The target is a bacterial DinB-like domain-containing protein.

Target sequence: MTGTPPAVTVSLLTQMLREAFDGPPGPWTYFTDTSPGTGVFGTISGLSAADASHKGGPGHTTIAGHVHHLTSSVALSIRGLRGESTSRDRSRSWTVSAVDDAAWAALRARLRDEYERLLVAVETHAVWDEDALGVAIGAITHTAYHLGAIRQRLPAHRAGAPNR

Starting minibinder: MKIPEEYVEQFKLMFKAYRAILKKFPDYENVKRVVADFLELKADEDGIEIEVDEDAPGYEEKLVEWFEEKLGI

In silico complex, binder last:
């Protein structure tokens, strides 16, 4: 069976992943409804380790915890595209709560590294069957959920007060 | 039961991505299953009680619709 997803399929998946992580490249968005550059990385840019460790938000999870969890899910998505059986050790993907400055910087760097690996995996994947599509679509929706969760936990001064 | 206000925006953003995917991949039949599996996982993690019978025919579609109704979308 010749599994050749059209170049349009790969392009759409990578555009949606890039929007979720890097933010929309311009004013038009697939789904993020946000300013250019304000995906996951733009949203957490400038947050202190204390901001990322704050537990006062929904479900007692922290922004750092969401970044760590998302990193783990991206790694699982990469393995899923390869057809690898993935471990179901989901309880360990929520092991991060509070971080110091060094740990916070390392978490952000790890997420960026895994995100870039996911883009390469999508761009180079040869056969886009229903399972591969499901993995990529899951990665997009999973990231959108956690972007929303991160937005909900931003410190009040980052949410801003109206000044116009 | 309503979805607690503090979880509404994260589910709404996931649903915006889901709807964008439906528009761009209209022939992918399993998108509701992928999303339903995710919704079950996150509802369990977030302590949201699902009021849809998991043994009912069309469960995946009913679960997605239940969430859309509860979110007002």
């Amino acid at each position: 069976m010749t599994g050749t997803p059209p170049a349009v399929t790969v392009s759409l998946l990578t555009q949606m992943l890039r929007e979720a992580f890097d933010g929309p490249p311009g004013p038009w968005t697939y789904f993020t409804d946000t300013s250019p550059g304000t995906g996951v990385f733009g949203t957490i840019s400038g947050l202190s380790a204390a901001d990322a460790s704050h537990k006062g938000g929904p479900g007692h999870t922290t922004i750092a915890g969401h970044v760590h969890h998302l990193t783990s899910s991206v790694a699982l998505s990469i393995r899923g595209l390869r057809g690898e059986s993935t471990s179901r050790d989901r309880s360990r993907s929520w092991t991060v709560s509070a971080v110091d400055d060094a740990a916070w910087a390392a978490l952000r760097a790890r997420l960026r590294d895994e995100y870039e690996r996911l883009l390469v995996a999508v761009e180079t994947h040869a056969v886009w069957d229903e399972d591969a599509l499901g993995v990529a679509i899951g990665a997009i929706t999973h990231t959108a959920y956690h972007l929303g969760a991160i937005r909900q936990r931003l410190p009040a001064h980052r949410a801003g007060a109206p000044n116009r | 039961m309503k979805i607690p206000e503090e979880y509404v925006e994260q589910f709404k953003l996931m649903f915006k991505a889901y709807r964008a995917i439906l528009k761009k991949f209209p022939d992918y039949e399993n998108v509701k299953r992928v999303v339903a599996d995710f919704l079950e996982l996150k509802a369990d993690e977030d302590g949201i009680e699902i009021e849809v019978d998991e043994d009912a025919p069309g469960y995946e579609e009913k679960l997605v619709e239940w969430f859309e109704e509860k979110l007002g979308i």

All structures and outcomes here come from computation, and no affinity has been measured.

The K24I variant comes out level with the starting design in the prediction. On the binder's first helix, isoleucine touches the same target residues as lysine did: L12, M16 and Y30. This greasy patch probably uses the hydrocarbon part of lysine rather than its charge. The start remains the incumbent, the design each variant is built from and compared with.

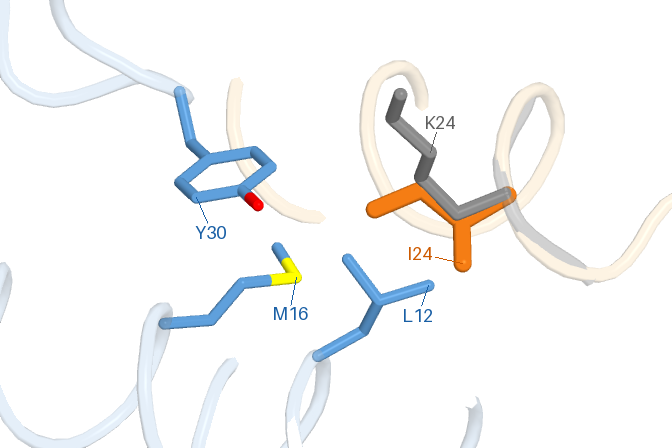
K24I beside target L12, M16 and Y30, with the old side chain in gray, the new one in orange and target residues in blue. Only one of the repeated predictions is pictured each time, with dashes for its possible hydrogen bonds; the text follows the consensus of the predictions, so the two can differ.

Y7E leaves predicted affinity about the same. Near the start of the first helix, tyrosine only grazes target P58, G59 and Q152, and glutamate just brushes P58 and Q152. Elsewhere, binder K42 loses its hydrogen bonds to target H69 and H146 without evident cost.

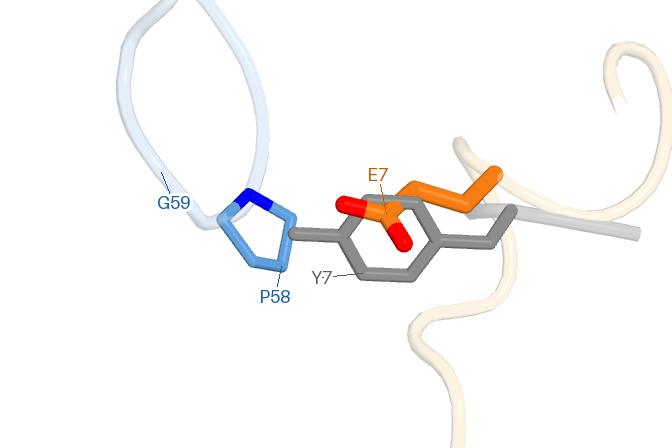
Y7E with target P58 and G59.

With A20L, the prediction is again essentially unchanged. Alanine in the first helix lies against target Y30, and the larger leucine also reaches target M16. Binder K24 loses its contact with those same residues, so leucine may simply take over a surface that was already covered.

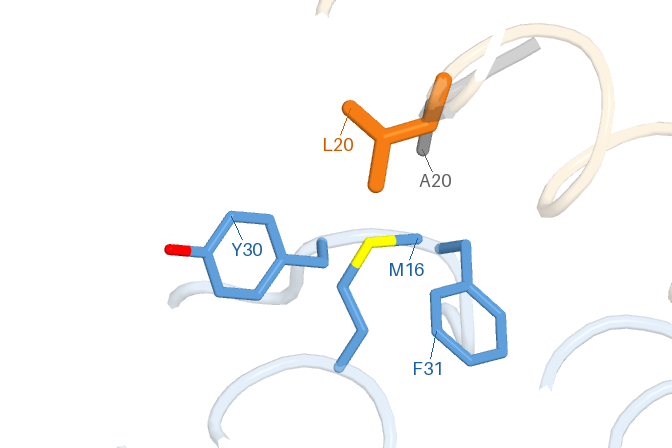
A20L with target M16, Y30 and F31.

L41I is a far poorer predicted binder. Neither side chain makes steady contact with the target from this spot on the second helix, but binder K42 loses its hydrogen bonds to target H69 and H146, and binder D46 loses its bond to target Y145. Isoleucine branches close to the backbone and suits helices less well than leucine, so it may disturb this stretch. The K42 bonds alone are an unlikely explanation, since Y7E also loses them. Leucine stays.

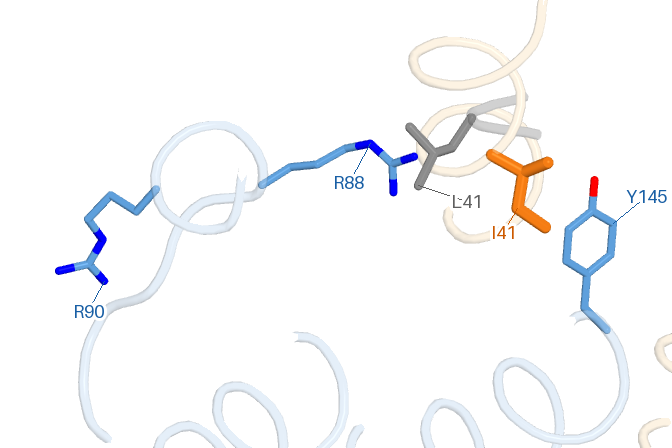
L41I with target R88, R90 and Y145.

F38H ties with the incumbent in the prediction. Phenylalanine on the second helix rests against target H142 and Y145, while histidine keeps H142 and trades Y145 for G138. A smaller, more polar ring appears acceptable here but offers no advantage.

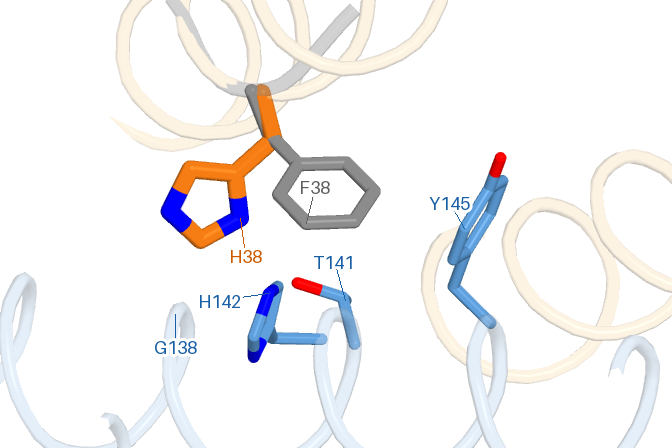
F38H with target G138, T141, H142 and Y145.

Predicted affinity holds steady with L13M. Leucine in the middle of the first helix fits among target F31, A144, L147 and G148. Methionine keeps F31 and A144 and meets T32 in place of the others, suggesting that another nonpolar chain of similar size can serve equally well.

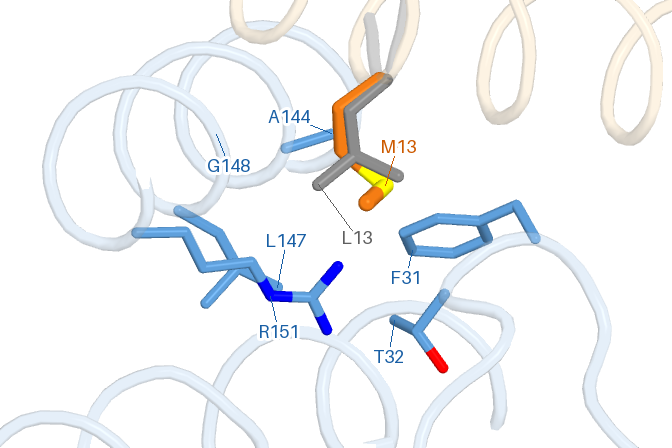
L13M with target F31, T32, A144, L147, G148 and R151.

Y28H comes out neither ahead nor behind in the prediction. From the loop between the binder's helices, tyrosine lies along target E130, L133, G134 and I137 and hydrogen-bonds to the backbone of E130 and G134. Histidine keeps L133, reaches target M1 and forms a hydrogen bond with E130, which may make up for the surface it gives up.

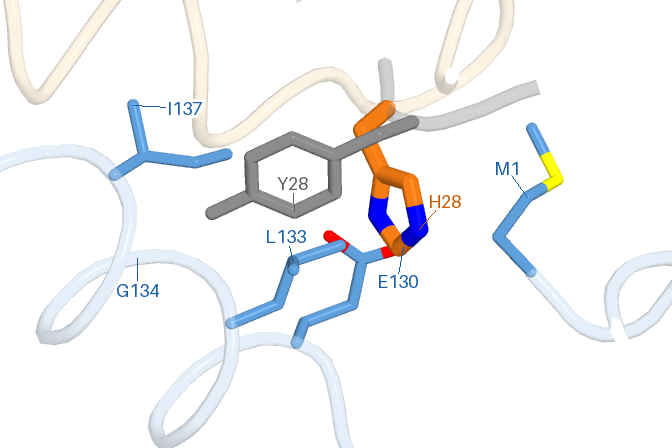
Y28H with target M1, E130, L133, G134 and I137.

V31T comes out ahead in the prediction. Valine near the start of the second helix makes only glancing contact with target I137, and so does threonine, which has a similar shape with a hydroxyl in place of a methyl. The contacts do not explain the gain. V31T is carried forward in the new incumbent.

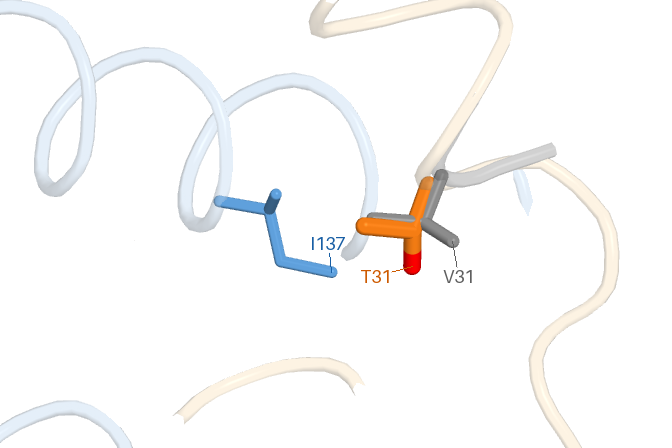
V31T with target I137.

E9H makes no appreciable difference to predicted affinity. Glutamate on the first helix touches target Q152 and hydrogen-bonds to it through the binder's backbone. Histidine also touches and hydrogen-bonds to Q152, while the bonds from binder E6 to Q152 and from binder Q10 to target R153 disappear. The negative charge seems dispensable.

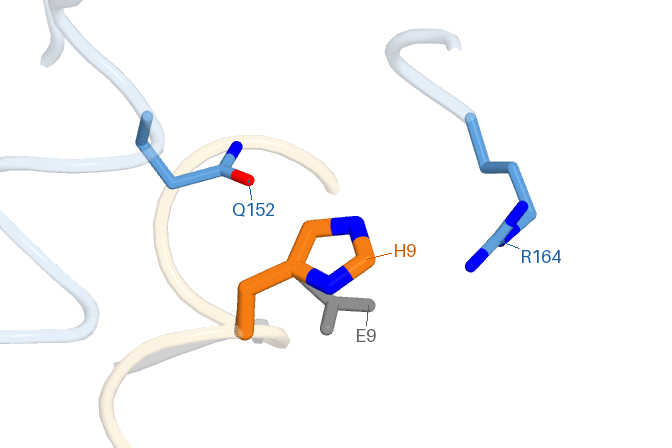
E9H with target Q152 and R164.

L13Q is about as good a predicted binder as the incumbent. Leucine here touches target F31, T32, A144, L147 and G148. Glutamine stays against A144 and G148 and adds hydrogen bonds to R151 and the backbone of F31. Those polar partners plausibly offset the lost nonpolar contact, so the site appears to accept either chemistry in a chain of about this size.

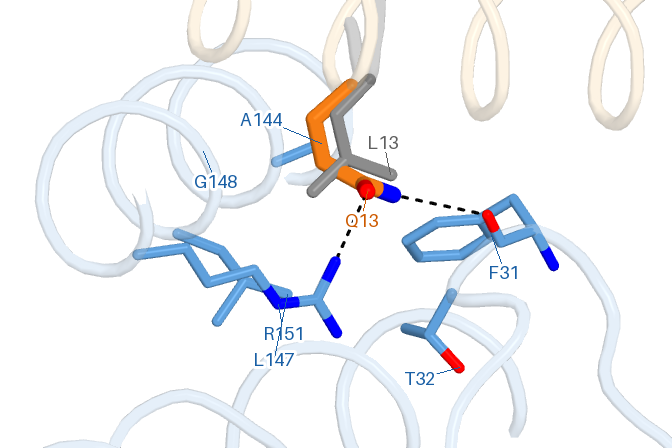
L13Q with target F31, T32, A144, L147, G148 and R151.

Predicted affinity decreases with Y28N. Of the target residues that tyrosine covers, asparagine retains only L133, and the hydrogen bonds to the backbone of E130 and G134 are gone. Binder N30 also loses its bond to target E130. Asparagine probably fares worse than histidine because it offers neither a ring nor a replacement hydrogen bond. The incumbent keeps tyrosine.

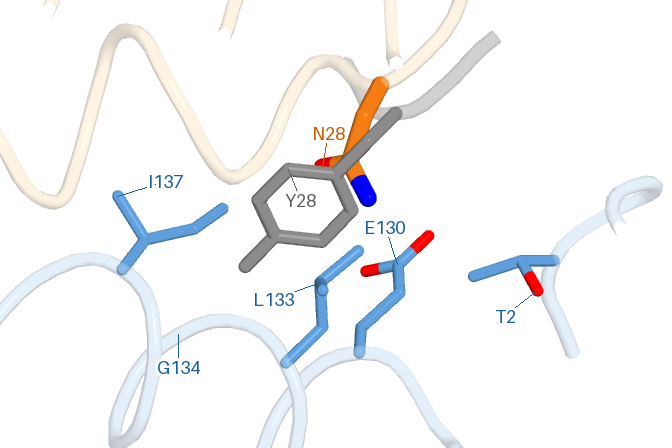
Y28N with target T2, E130, L133, G134 and I137.

F38L is a better predicted binder. Where phenylalanine meets target H142 and Y145, leucine sits against T141 and H142. Binder V34 gains contact with target I137 and binder K42 with target H146, although binder Q10 loses its bond to target R153. A compact aliphatic side chain may let the second helix settle more snugly than either ring tried here. F38L joins V31T in the incumbent.

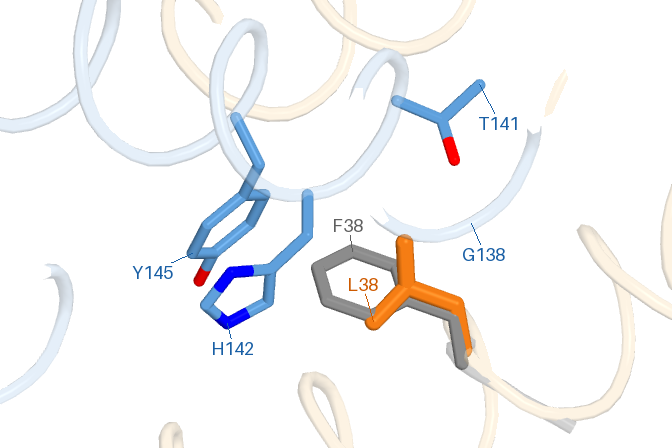
F38L with target G138, T141, H142 and Y145.

L41E leaves the prediction about where it was. In this incumbent, leucine does touch target R90. Glutamate keeps that contact and forms a salt bridge with target R88, while binder E45 gains a hydrogen bond to target W94. Acid suits the neighboring arginines, but the cost of taking charged groups out of water may cancel the benefit.

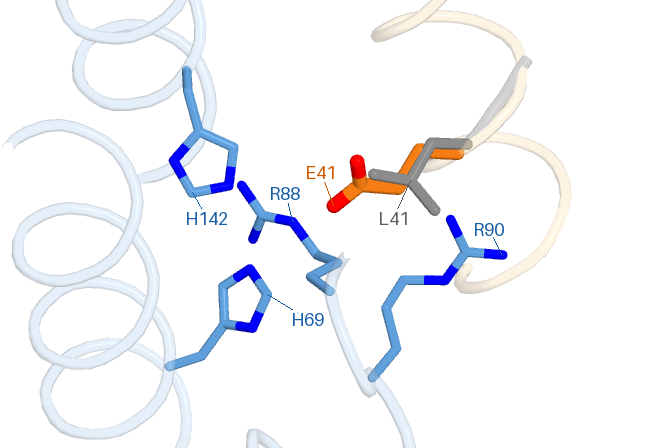
L41E with target H69, R88, R90 and H142.

For Y28F, predicted affinity is little changed. Phenylalanine lacks the hydroxyl and so loses tyrosine's hydrogen bonds, yet it still covers target E130, L133, G134 and I137 and also reaches T2. Together with the histidine and asparagine variants, this suggests that the ring matters more than the hydroxyl.

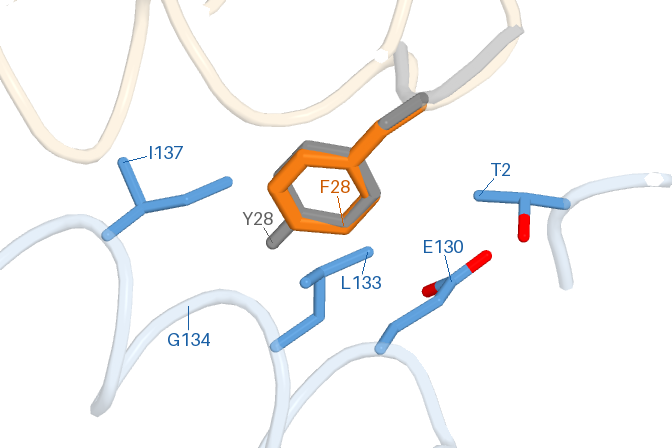
Y28F with target T2, E130, L133, G134 and I137.

L41Y runs even with the incumbent in the prediction. Tyrosine leans on target R90 as leucine does, and hydrogen bonds appear from binder E45 to target W94 and from binder Q10 to target R153. Tolerance of both glutamate and tyrosine fits the idea that isoleucine's branching is its problem, though that mutation was tested on an earlier incumbent.

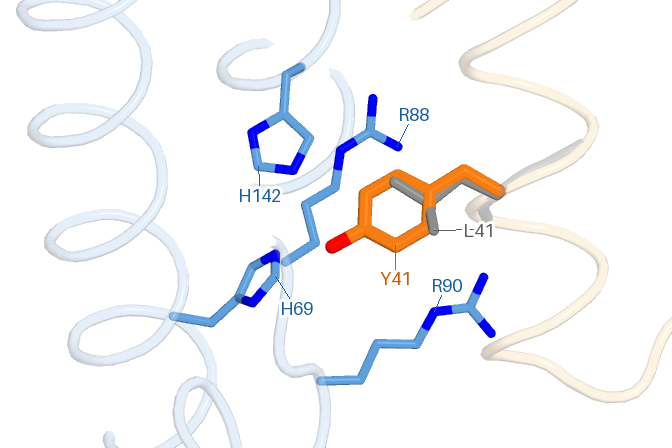
L41Y with target H69, R88, R90 and H142.

D27G has no clear effect on predicted affinity. Aspartate in the binder's loop skims target T2 and G3, and glycine skims only T2. The side chain seems to contribute little at this edge of the interface.

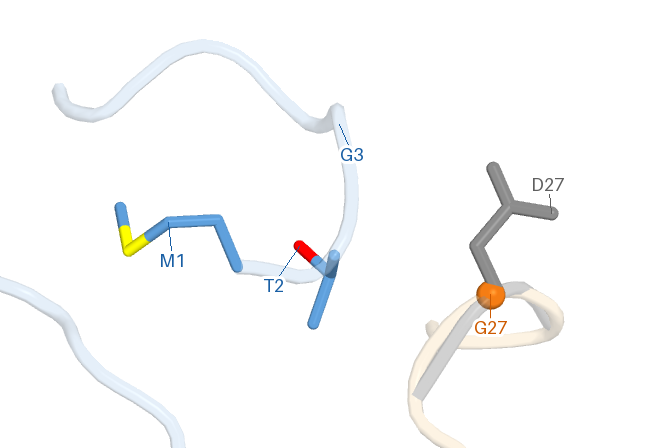
D27G with target M1, T2 and G3.

M14A is a comparable predicted binder to the incumbent. Methionine on the first helix spans target T141 and Y145, whereas alanine touches only Y145. Binder A17 and L38 also contact T141 in the incumbent, which may be why the long side chain is not missed.

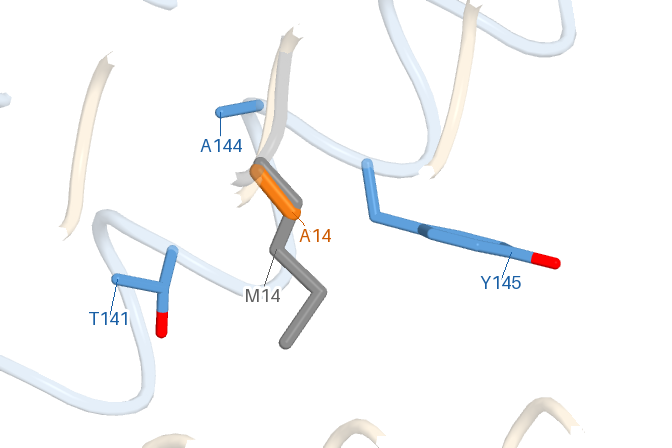
M14A with target T141, A144 and Y145.

The best design overall is V31T+F38L, which comes out ahead of the start in the prediction and has a confidently modelled interface.

Final sequence: MKIPEEYVEQFKLMFKAYRAILKKFPDYENTKRVVADLLELKADEDGIEIEVDEDAPGYEEKLVEWFEEKLGI

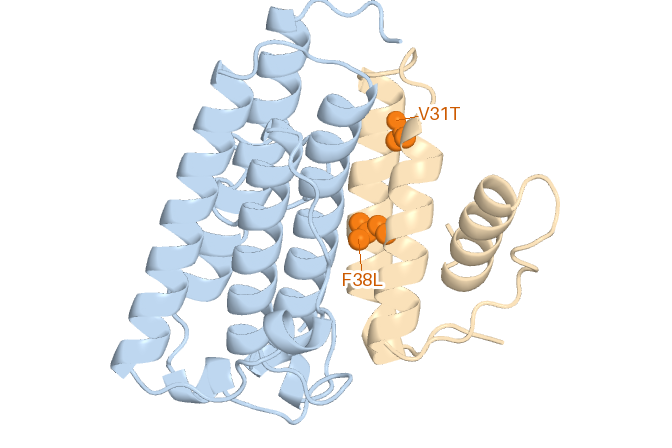
The final complex, with the target in pale blue, the binder in pale orange and the side chains that differ from the start as orange spheres.

Against this target, the predictions favor a binder whose helices and connecting loop cover a largely nonpolar surface. Binder L13, A17, I21 and F25 lie along target F31, A144, T141, I137, I140 and L133. Polar contacts accompany them: binder Q10 and D46 hydrogen-bond to target Y145, binder K42 to target H69, H142 and H146, and binder K16 pairs with target D33. Of these binder positions only 13 was varied, and it accepts leucine, methionine or glutamine, so the roles of the rest are inferred from the model alone.

The clearest predicted preferences on the binder are leucine over phenylalanine at 38, against target T141 and H142, threonine over valine at 31, and a ring at 28, beside target L133. Position 41 accommodates leucine, glutamate or tyrosine, and positions 7, 9, 14, 20, 24 and 27 tolerate the substitutions tried. Added hydrogen bonds or salt bridges do not by themselves raise predicted affinity. The predictions argue against asparagine at 28 and, most strongly, against isoleucine at 41.